# Sequence changes in an antibody Fv directed at TsaE

The starting design is an antibody Fv modelled against the tRNA threonylcarbamoyladenosine biosynthesis protein TsaE from Bacteroidota, resting mainly on the target's loops. All structures and binding effects described here are computed, not measured.

Target sequence: MPVTEIKIPALADVPAAADQLKTALAGHTVVLFEGEMGAGKTTFIKALCHSLGVKDDVSSPTFSLVNEYRDARDHPVYHFDFYRIDRVEEAVGIGAQEYFDSGYLCLIEWPSRVEALLPPSRLLVTLTVTGPESRILQLKVMD

Starting design: VH: QITLKESGPTLVKPTQTLTLTCTFSGFSLLIDDLGVSWIRQPPGKALEWLASIDFLDEKHYNPSLKSRLTVTKDTSKNQVVLTMTNMDPVDTATYYCARMFGYIIDYWGQGTLVTVSS VL: DIQMTQSPSSLSTSVGDRVTITCRASQDIRKYVAWYQQKPGKAPKLLIYDASTLHSGVASRFSGSGSGTDFTFTISSLQPEDVATYFCQQDEELPFTFGQGTKLEIK

Predicted structure:
């Protein structure tokens, strides 16, 4: 893989990093976002959605579990947040596997809560805090 | 150090619109998962959640008051503004702004007492 | 809206005593309850969230437990500075709602 790490020295660099991640997606549709609370997962997902041409207001799906947006080509982009899941069966109840198998982009926060439902082919994006405004994204293809 | 402070009028006449400003420091609404809630406490009564606004500009309102409430932010000034229309004496309360981290309300301002009387 | 019912409404005990306050939700809220301490004329202070997690800087004599609809807040050994009103609050769903409070006094 040509890109395995994306440095984000400051908040002003988030849009450029999102453009790099967009290119690095390389056809993966199940994209996992790992990082501690406050690391910037949702902010970065908003920036990625903007790079994809999403016109919708990107919001946290913590209460709804999933939000649907439309990209520049009118394809759905699904945004999940499993932070409040107690049991994986709650994700089964919303049909999470059907979204993951749809072939459309799934951006997943807190994916460890639903590990049993994740397909083998997925891209792991780990967001690491390196300073007050600085971050590093580390990309790992899972199969 | 995280601090929040409410400012605005302390006396309002019935039917007037209340505007309160929350000025905060020690955090920014540019930071992931952070938000601000408005909560009030009528004298001697339970706390009542009014509204919230977060880092994504996502807004939520107590349904019982939704038609009367508007919340906005100015991230560059570290300010959140609550507007509540058609004030009534029953709205007399101490009004707090508080930080949210996720949905956890963790740091509160000192509060400002707003009295609504003719 | 989810109603939060506390008991007792008031409590008078001695320094060093164990204090127990309960809170019942009108529907299943899983673990999503917080406990606050409010002293007269002051803002609430978060003590516990997610039923049992101590907020940063909170003394270890405070604890919480429960899930579903029934929740318990405990002070293992009451100190003079613990005189306050204590509230539970649910954040399972909007609107967030608070209990009526338990006023704690020392004999």
């Amino acid at each position: 893989m040509p890109v395995t790490e994306i440095k984000i020295p400051a908040l002003a660099d988030v849009p450029a990093a999102a453009d790099q991640l967009k290119t690095a997606l390389a056809g993966h549709t199940v994209v996992l976002f790992e990082g501690e609370m406050g690391a910037g997962k949702t902010t970065f997902i908003k920036a990625l959605c903007h790079s994809l041409g999403v016109k919708d207001d990107v919001s946290s799906p913590t209460f709804s579990l999933v939000n649907e947006y439309r990209d520049a080509r009118d394809h759905p982009v699904y945004h999940f947040d499993f932070y409040r899941i107690d049991r994986v069966e709650e994700a089964v109840g919303i049909g999470a596997q059907e979204y993951f198998d749809s072939g459309y982009l799934c951006l997943i926060e807190w994916p460890s809560r639903v590990e049993a439902l994740l397909p083998p082919s997925r891209l792991l994006v780990t967001l690491t805090v390196t300073g007050p405004e600085s971050r590093i994204l580390q990309l790992k293809v899972m199969d | 150090q995280i601090t929040l402070k409410e400012s605005g009028p302390t006396l309002v006449k019935p039917t007037q619109t209340l505007t309160l400003t929350c000025t905060f420091s020690g955090f920014s609404l540019l930071i992931d998962d952070l938000g601000v809630s408005w909560i009030r406490q009528p004298p001697g009564k339970a706390l009542e959640w009014l509204a919230s606004i977060d880092f994504l500009d996502e807004k939520h309102y107590n349904p019982s008051l939704k038609s009367r409430l508007t919340v906005t932010k100015d991230t560059s000034k570290n300010q959140v503004v609550l507007t509540m229309t058609n004030m009534d004496p029953v709205d007399t309360a101490t009004y707090y702004c508080a930080r949210m981290f996720g949905y956890i309300i963790d740091y509160w301002g000192q509060g400002t007492l707003v009295t609504v009387s003719s | 809206d989810i109603q939060m019912t506390q008991s007792p409404s008031s409590l008078s005990t001695s320094v060093g005593d164990r204090v127990t306050i309960t809170c019942r939700a009108s529907q299943d809220i899983r673990k999503y309850v917080a406990w606050y301490q409010q002293k007269p004329g002051k803002a609430p202070k978060l003590l516990i969230y997610d039923a049992s997690t101590l907020h940063s800087g909170v003394a270890s004599r405070f604890s919480g437990s429960g899930s579903g609809t029934d929740f318990t807040f405990t002070i293992s050994s009451l100190q003079p500075e613990d005189v306050a009103t204590y509230f539970c609050q649910q954040d399972e769903e909007l609107p967030f709602t608070f209990g009526q409070g338990t006023k704690l006094e020392i004999k």

Binder residues carry the prefix H: (heavy) or L: (light), and unprefixed residues belong to TsaE. Numbering is sequential along each chain.

H:Asp32 hydrogen-bonds to the backbone of Lys41, Thr42 and Thr43 at the start of a helix, and H:Asp33 to the backbone of Gly38 in the preceding loop. Nearby, H:Phe101 rests on Met37, while H:Phe55, H:Leu56 and H:Glu58 together cover Thr42, Lys46, Ser59 and Ser60. H:Tyr103 and L:Leu94 meet Phe63, and H:Tyr103, L:Arg30, L:Tyr32 and L:Asp91 gather around Arg84.

## L:Y32E

When L:Y32E is introduced into the starting design, predicted binding weakens. In CDR-L1, L:Tyr32 lies against Arg84 and hydrogen-bonds to its backbone. Glutamate might pair with that arginine, but it gives up the ring and brings negative charge near Asp86. Either cost is conjecture, since the mutant cannot be placed reliably.

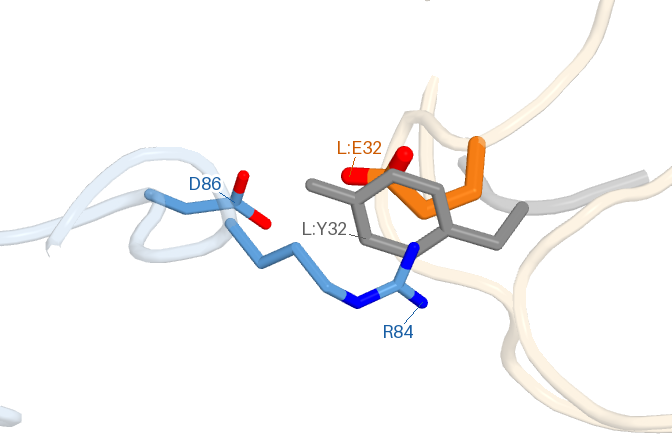
L:Y32E beside Arg84 and Asp86, with the old side chain gray, the new one orange and target residues blue. In every panel, a dashed line is a polar contact in that particular model; only those that persist from model to model count as bonds in the text.

## H:I31T

By the model's reckoning, the H:I31T mutant is a weaker binder than the parent sequence, the best design so far. H:Ile31 in CDR-H1 makes no lasting target contact, and the mutant's placement is uncertain, so contacts do not explain the loss.

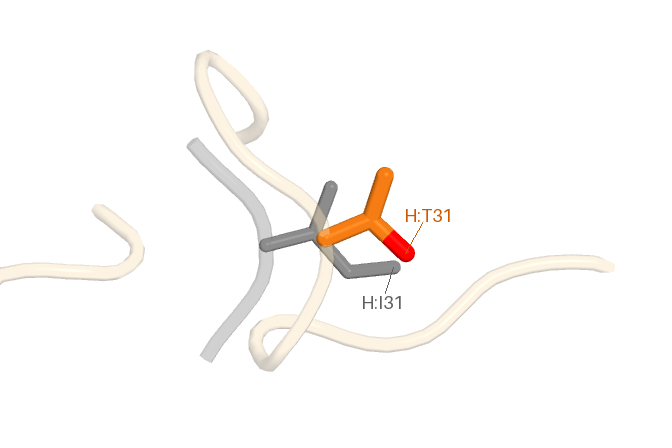
H:I31T, with no target residue near enough to draw.

## L:Y32Q

Between L:Y32Q and the parent sequence, the predicted advantage goes to the parent. No dependable binding geometry emerges. Because neutral glutamine also loses, charge is unlikely to be the whole explanation for glutamate's result; both may miss the ring's packing against Arg84.

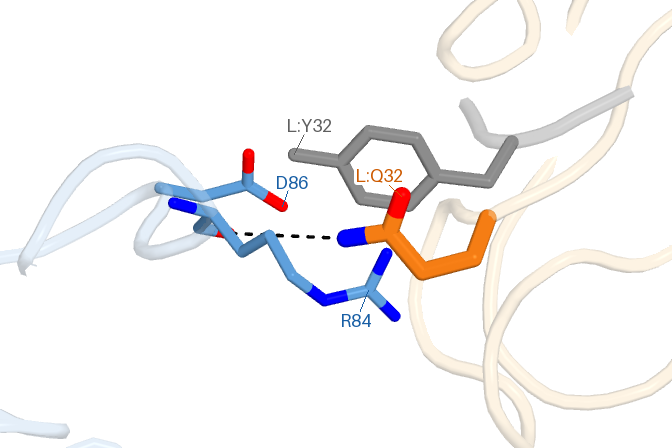
L:Y32Q beside Arg84 and Asp86.

## H:L56R, H:F101V and L:D91N

Affinity with H:L56R, H:F101V and L:D91N is estimated to be lower than that of the parent sequence. Arginine replaces a leucine lying against positively charged Lys46, valine offers Met37 less surface, and asparagine cannot retain the salt bridge from L:Asp91 to Arg84. Each is a plausible cost, but none is isolated and the new contacts are unresolved.

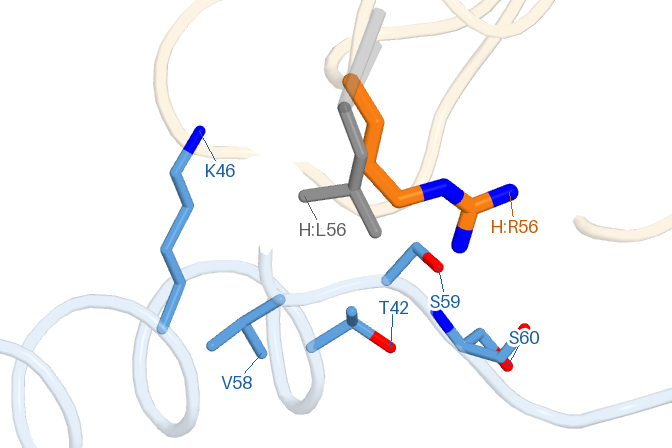
H:L56R among Thr42, Lys46, Val58, Ser59 and Ser60.

## H:Y103F

In silico, H:Y103F improves affinity over the parent sequence and is carried forward. This CDR-H3 ring sits against Thr62, Phe63 and Arg84 both before and after the change. The tyrosine hydroxyl has no modelled hydrogen bond to the target, so removing it may spare the cost of burying a polar group while preserving the packing.

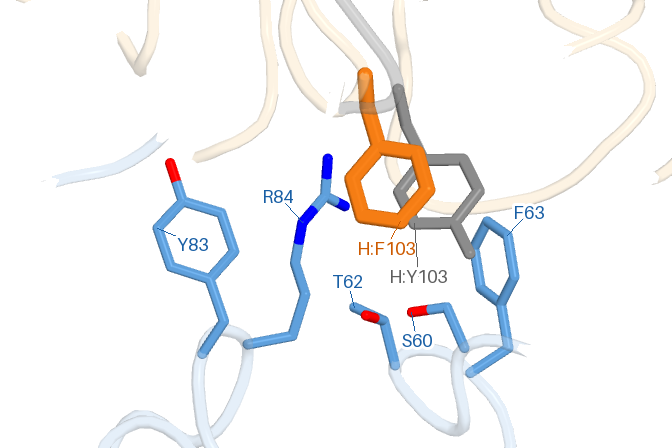
H:Y103F with Ser60, Thr62, Phe63, Tyr83 and Arg84.

## H:L56F, H:E58D and L:E93A

The prediction flags a large drop in affinity for H:L56F, H:E58D and L:E93A. In the parent sequence, H:Leu56 fits among Thr42, Lys46, Ser59 and Ser60, H:Glu58 touches Ser59, and L:Glu93 grazes Phe63. A bulkier ring and a shorter acid may spoil the fit of CDR-H2, though there is no trustworthy mutant complex to confirm this.

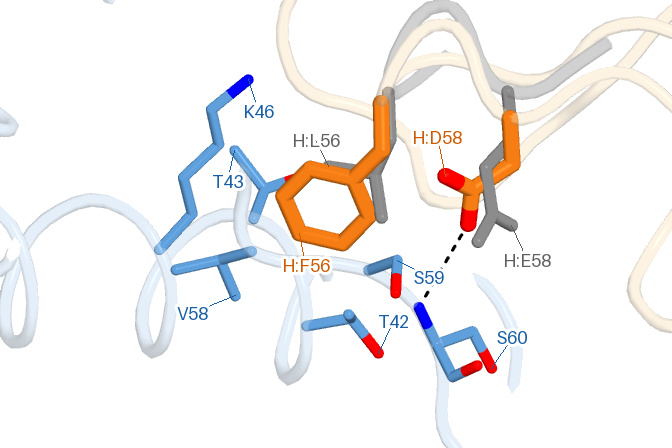
H:L56F and H:E58D near Thr42, Lys46, Ser59 and Ser60.

## H:G35A, H:M100L and H:I105L

When H:G35A, H:M100L and H:I105L enter the parent sequence, predicted binding improves, and all are kept. None of these CDR-H1 and CDR-H3 positions steadily touches TsaE before or after. Elsewhere, L:Tyr32 gains a hydrogen bond to Asp86, while H:Leu56 loses contact with Ser60 and H:Glu58 with Ser59. The benefit may be indirect, through the shape or support of the loops.

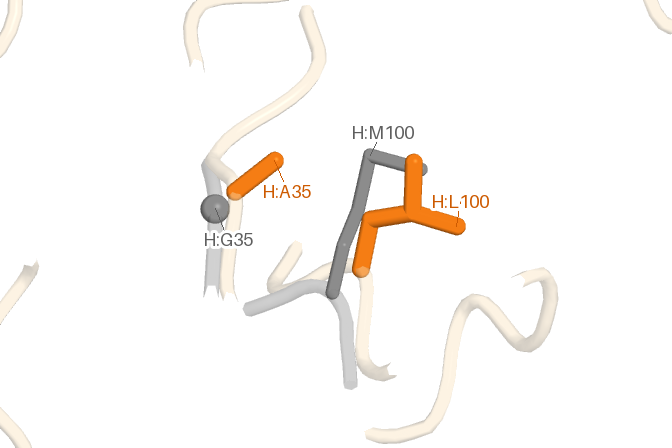
H:G35A and H:M100L, with no target residue near enough to draw.

## H:L30F, H:F103H, L:Y32K and L:E92D

The model rates the mutant with H:L30F, H:F103H, L:Y32K and L:E92D a much weaker binder than the parent sequence. H:Phe30 only brushes Thr43, whereas leucine rests on Leu11. H:His103 touches and hydrogen-bonds to Tyr83 but gives up Thr62, Phe63 and Arg84. L:Lys32 forms a salt bridge with Asp86 as L:Arg30 loses its own, and L:Lys32 and L:Asp92 both hydrogen-bond to Arg84. Lost packing plausibly outweighs the added polar contacts.

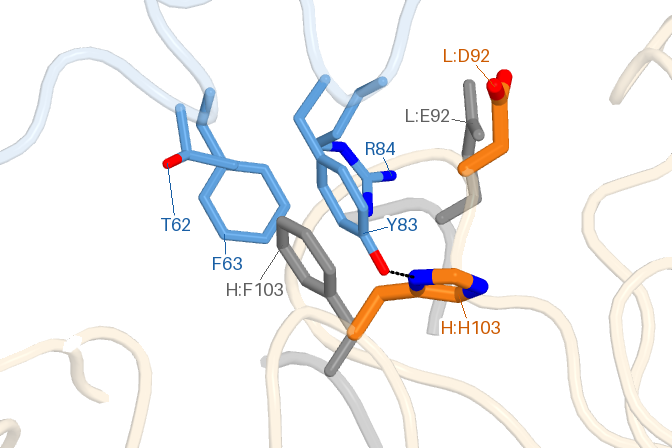
H:F103H and L:E92D with Thr62, Phe63, Tyr83 and Arg84.

## H:L56D, L:D91Y and L:E92R

Set against H:L56D, L:D91Y and L:E92R, the parent sequence holds a large predicted advantage. The mutant's position on TsaE is unclear. In CDR-L3 it removes the acid that pairs with Arg84 and adds a positive charge next door, which may turn attraction into repulsion. It also substitutes a charged group for the leucine resting on Ser59.

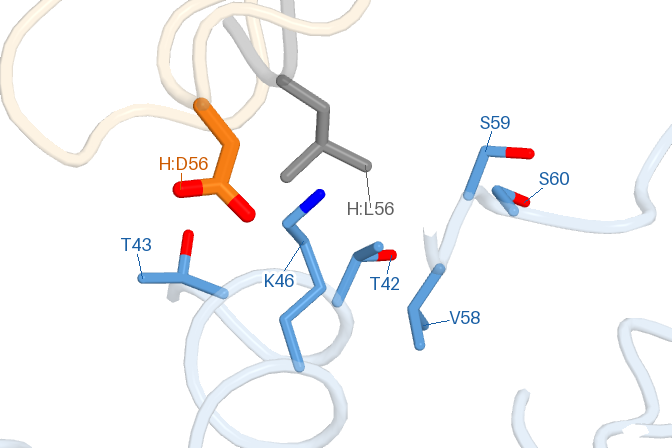
H:L56D near Thr42, Lys46, Ser59 and Ser60.

## H:F101I, L:R30E, L:Y32K and L:E92Q

Estimated affinity with H:F101I, L:R30E, L:Y32K and L:E92Q is far below that of the parent sequence. L:Arg30 forms salt bridges with Asp86 and Glu90, whereas glutamate confronts both with like charge, a likely penalty. L:Lys32 and L:Gln92 hydrogen-bond to Arg84, although the lysine also brings positive charge close to it. H:Ile101 still meets Met37, but H:Asp32 loses its hydrogen bonds to Thr43.

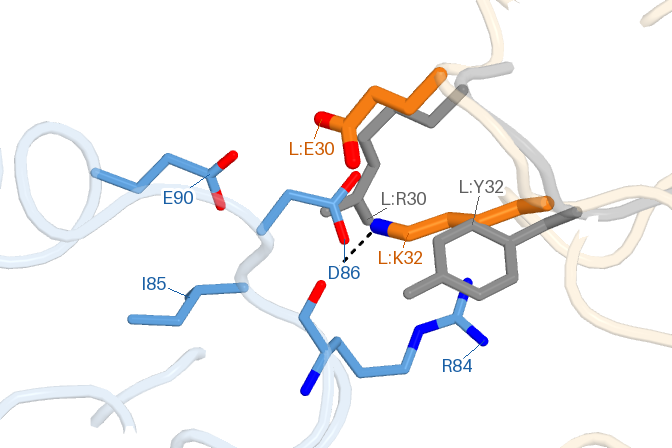
L:R30E and L:Y32K with Arg84, Ile85, Asp86 and Glu90.

## L:Y32K

In silico, L:Y32K alone lowers affinity relative to the parent sequence. Lysine stays against Arg84, bonds to its backbone and replaces tyrosine's hydrogen bond to Asp86 with a salt bridge. However, L:Arg30 loses its own bridge to Asp86. The ion pair is thus transferred between neighbors, which may not repay the loss of the ring.

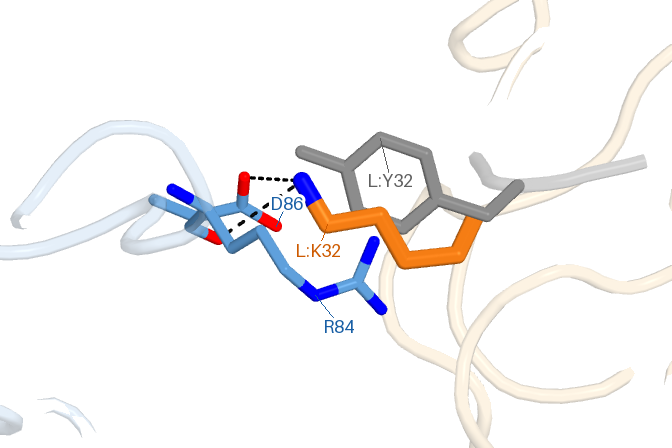
L:Y32K beside Arg84 and Asp86.

## H:L30Y, H:F55L, H:F101L and L:R30D

The calculation marks affinity sharply down for H:L30Y, H:F55L, H:F101L and L:R30D. In the parent sequence, these heavy-chain positions contact Leu11, Thr42 and Met37, respectively; the mutant's contacts cannot be assigned. Aspartate in place of L:Arg30 probably suffers the same repulsion from Asp86 and Glu90 as glutamate, though altered packing may contribute.

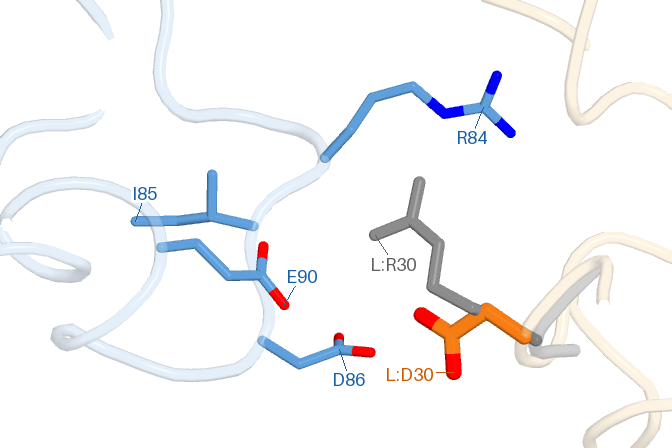
L:R30D with Arg84, Ile85, Asp86 and Glu90.

## H:I31T, H:D54N, H:I104K and L:Y32K

When H:I31T, H:D54N, H:I104K and L:Y32K are introduced together, predicted binding improves, and this mutant becomes the parent sequence. H:Thr31 settles against Gly38, which isoleucine only skims. L:Lys32 again takes over the Asp86 salt bridge from L:Arg30, and the backbone of L:Glu92 bonds to Arg84. H:Asn54 and H:Lys104, like their predecessors, make no steady target contact. H:Leu30 leaves Leu11, and H:Asp32 loses a hydrogen bond to Gly40.

L:Y32K alone is unfavorable in the same background, as is H:I31T in the starting design. The gain may therefore come from the noncontacting changes or from the combination; the contacts do not settle which.

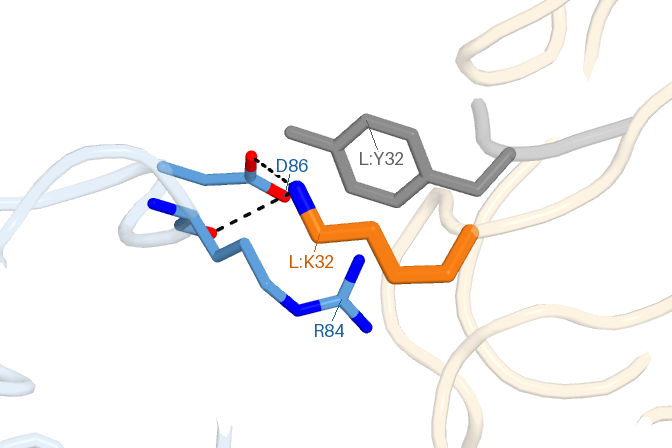
L:Y32K with Arg84 and Asp86.

## L:E93F

By the model's reckoning, L:E93F binds more weakly than the parent sequence. L:Glu93 lies at the edge of Phe63, but the new ring makes no lasting contact with that aromatic neighbor or any other target residue. L:Glu92 actually gains a salt bridge to Arg84, so the contacts leave the decline unexplained.

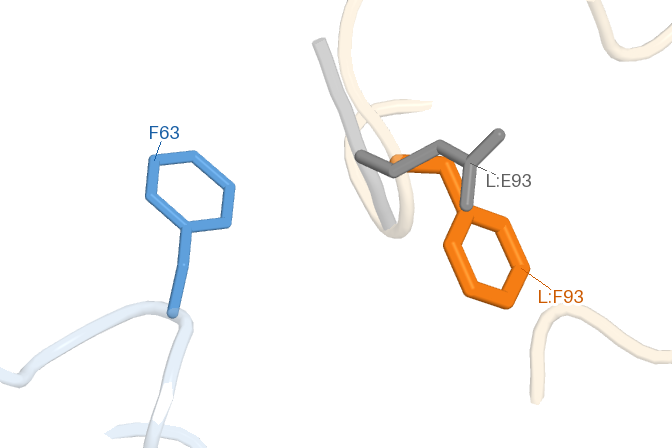
L:E93F near Phe63.

## H:E58T, L:D91Q and L:L94W

Comparing H:E58T, L:D91Q and L:L94W with the parent sequence, the prediction strongly favors the parent. L:Gln91 keeps its backbone hydrogen bond to Arg84 but forfeits the salt bridge. H:Thr58 scarcely reaches Ser59, which glutamate lies against, and L:Trp94 retains leucine's contact with Phe63. The lost charge pair is a likely contributor, consistent with the other mutants lacking L:Asp91.

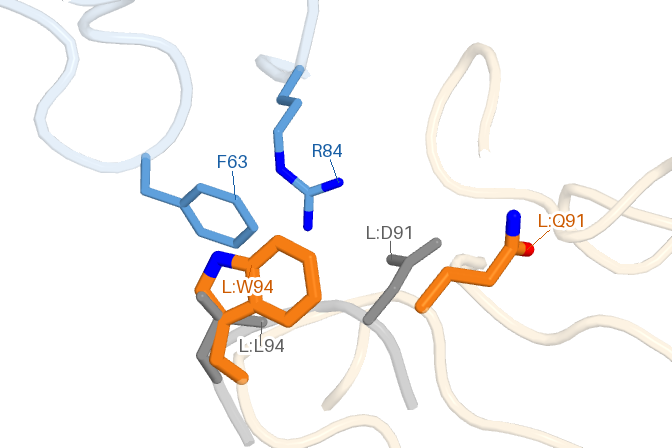
L:D91Q and L:L94W with Phe63 and Arg84.

## H:F55L, H:F101Y, H:G102M and L:E93I

Affinity with H:F55L, H:F101Y, H:G102M and L:E93I is estimated to be much lower than that of the parent sequence. The changes alter the rings on Thr42 and Met37 and a marginal contact with Phe63. H:Gly102 lies just within reach of Met37 and Tyr83, where methionine may not fit. Without a reliable mutant complex, crowding remains a hypothesis.

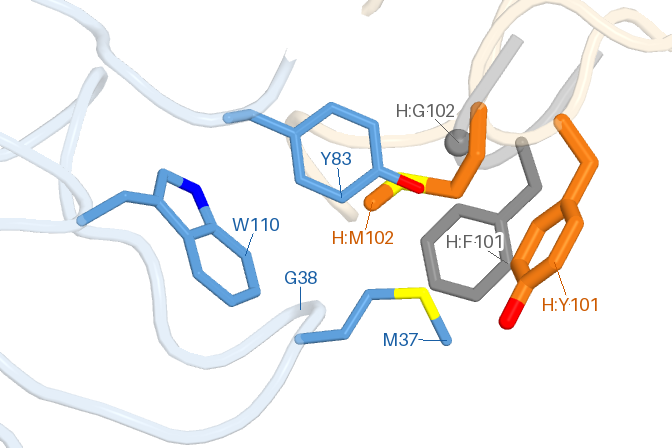
H:G102M and H:F101Y with Met37, Gly38, Tyr83 and Trp110.

## H:D32H, H:E58N and L:L94Y

In silico, H:D32H, H:E58N and L:L94Y reduce affinity steeply relative to the parent sequence, and no convincing bound arrangement emerges. The carboxylate of H:Asp32 suits the free backbone NH groups at the start of the Lys41 helix, and bulkier, mostly neutral histidine is probably a poor substitute. The other changes, facing Ser59 and Phe63, may add to the loss.

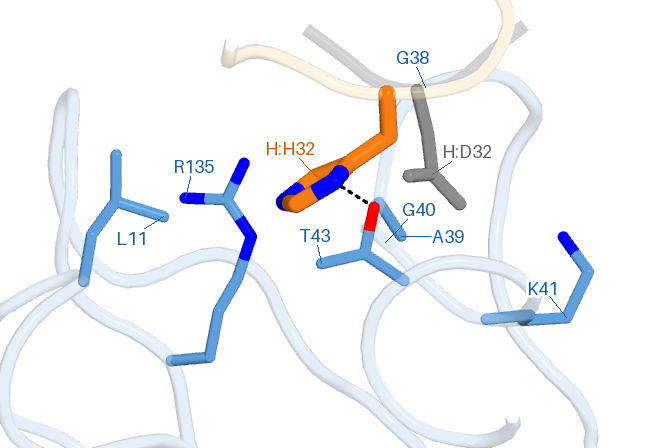
H:D32H near Gly38, Ala39, Gly40, Lys41 and Thr43.

## The final design and what TsaE asks of a binder

The best design carries H:I31T, H:G35A, H:D54N, H:M100L, H:Y103F, H:I104K, H:I105L and L:Y32K. It is predicted to bind far better than the starting design, with moderate confidence in the modelled interface.

Final design: VH: QITLKESGPTLVKPTQTLTLTCTFSGFSLLTDDLAVSWIRQPPGKALEWLASINFLDEKHYNPSLKSRLTVTKDTSKNQVVLTMTNMDPVDTATYYCARLFGFKLDYWGQGTLVTVSS VL: DIQMTQSPSSLSTSVGDRVTITCRASQDIRKKVAWYQQKPGKAPKLLIYDASTLHSGVASRFSGSGSGTDFTFTISSLQPEDVATYFCQQDEELPFTFGQGTKLEIK

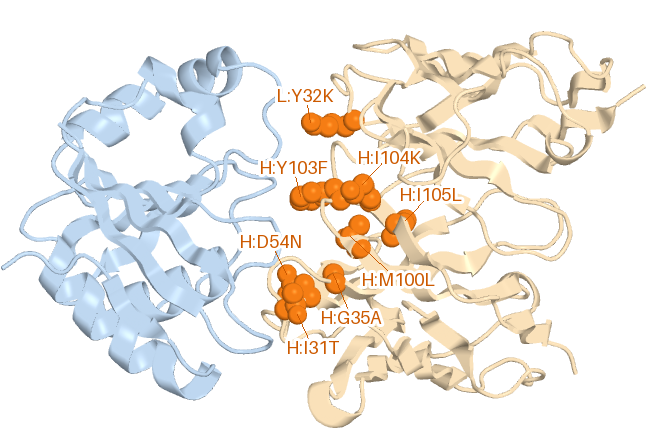
The final complex, with TsaE pale blue, the binder pale orange and side chains that differ from the start as orange spheres.

The predictions favor two polar anchors. At the first, the short acids H:Asp32 and H:Asp33 engage the target backbone from Gly38 to Thr43. At the second, charges complement the target's: L:Asp91 pairs with Arg84, and L:Arg30 with Glu90. L:Lys32 pairs with Asp86 but is preferred to tyrosine only in combination with other changes.

Around these anchors, the favored designs use nonpolar side chains: H:Phe55 on Thr42, H:Leu56 on Ser59, H:Phe101 on Met37, L:Leu94 on Phe63, and H:Phe103 against Thr62, Phe63, Tyr83 and Arg84. Of these, only the preference for H:Phe103 over tyrosine is shown in isolation.

On the evidence of combined changes, the predictions discourage replacing L:Arg30 with an acid, removing the charge of H:Asp32 or L:Asp91, enlarging H:Gly102, and trading broad ring packing for extra hydrogen bonds.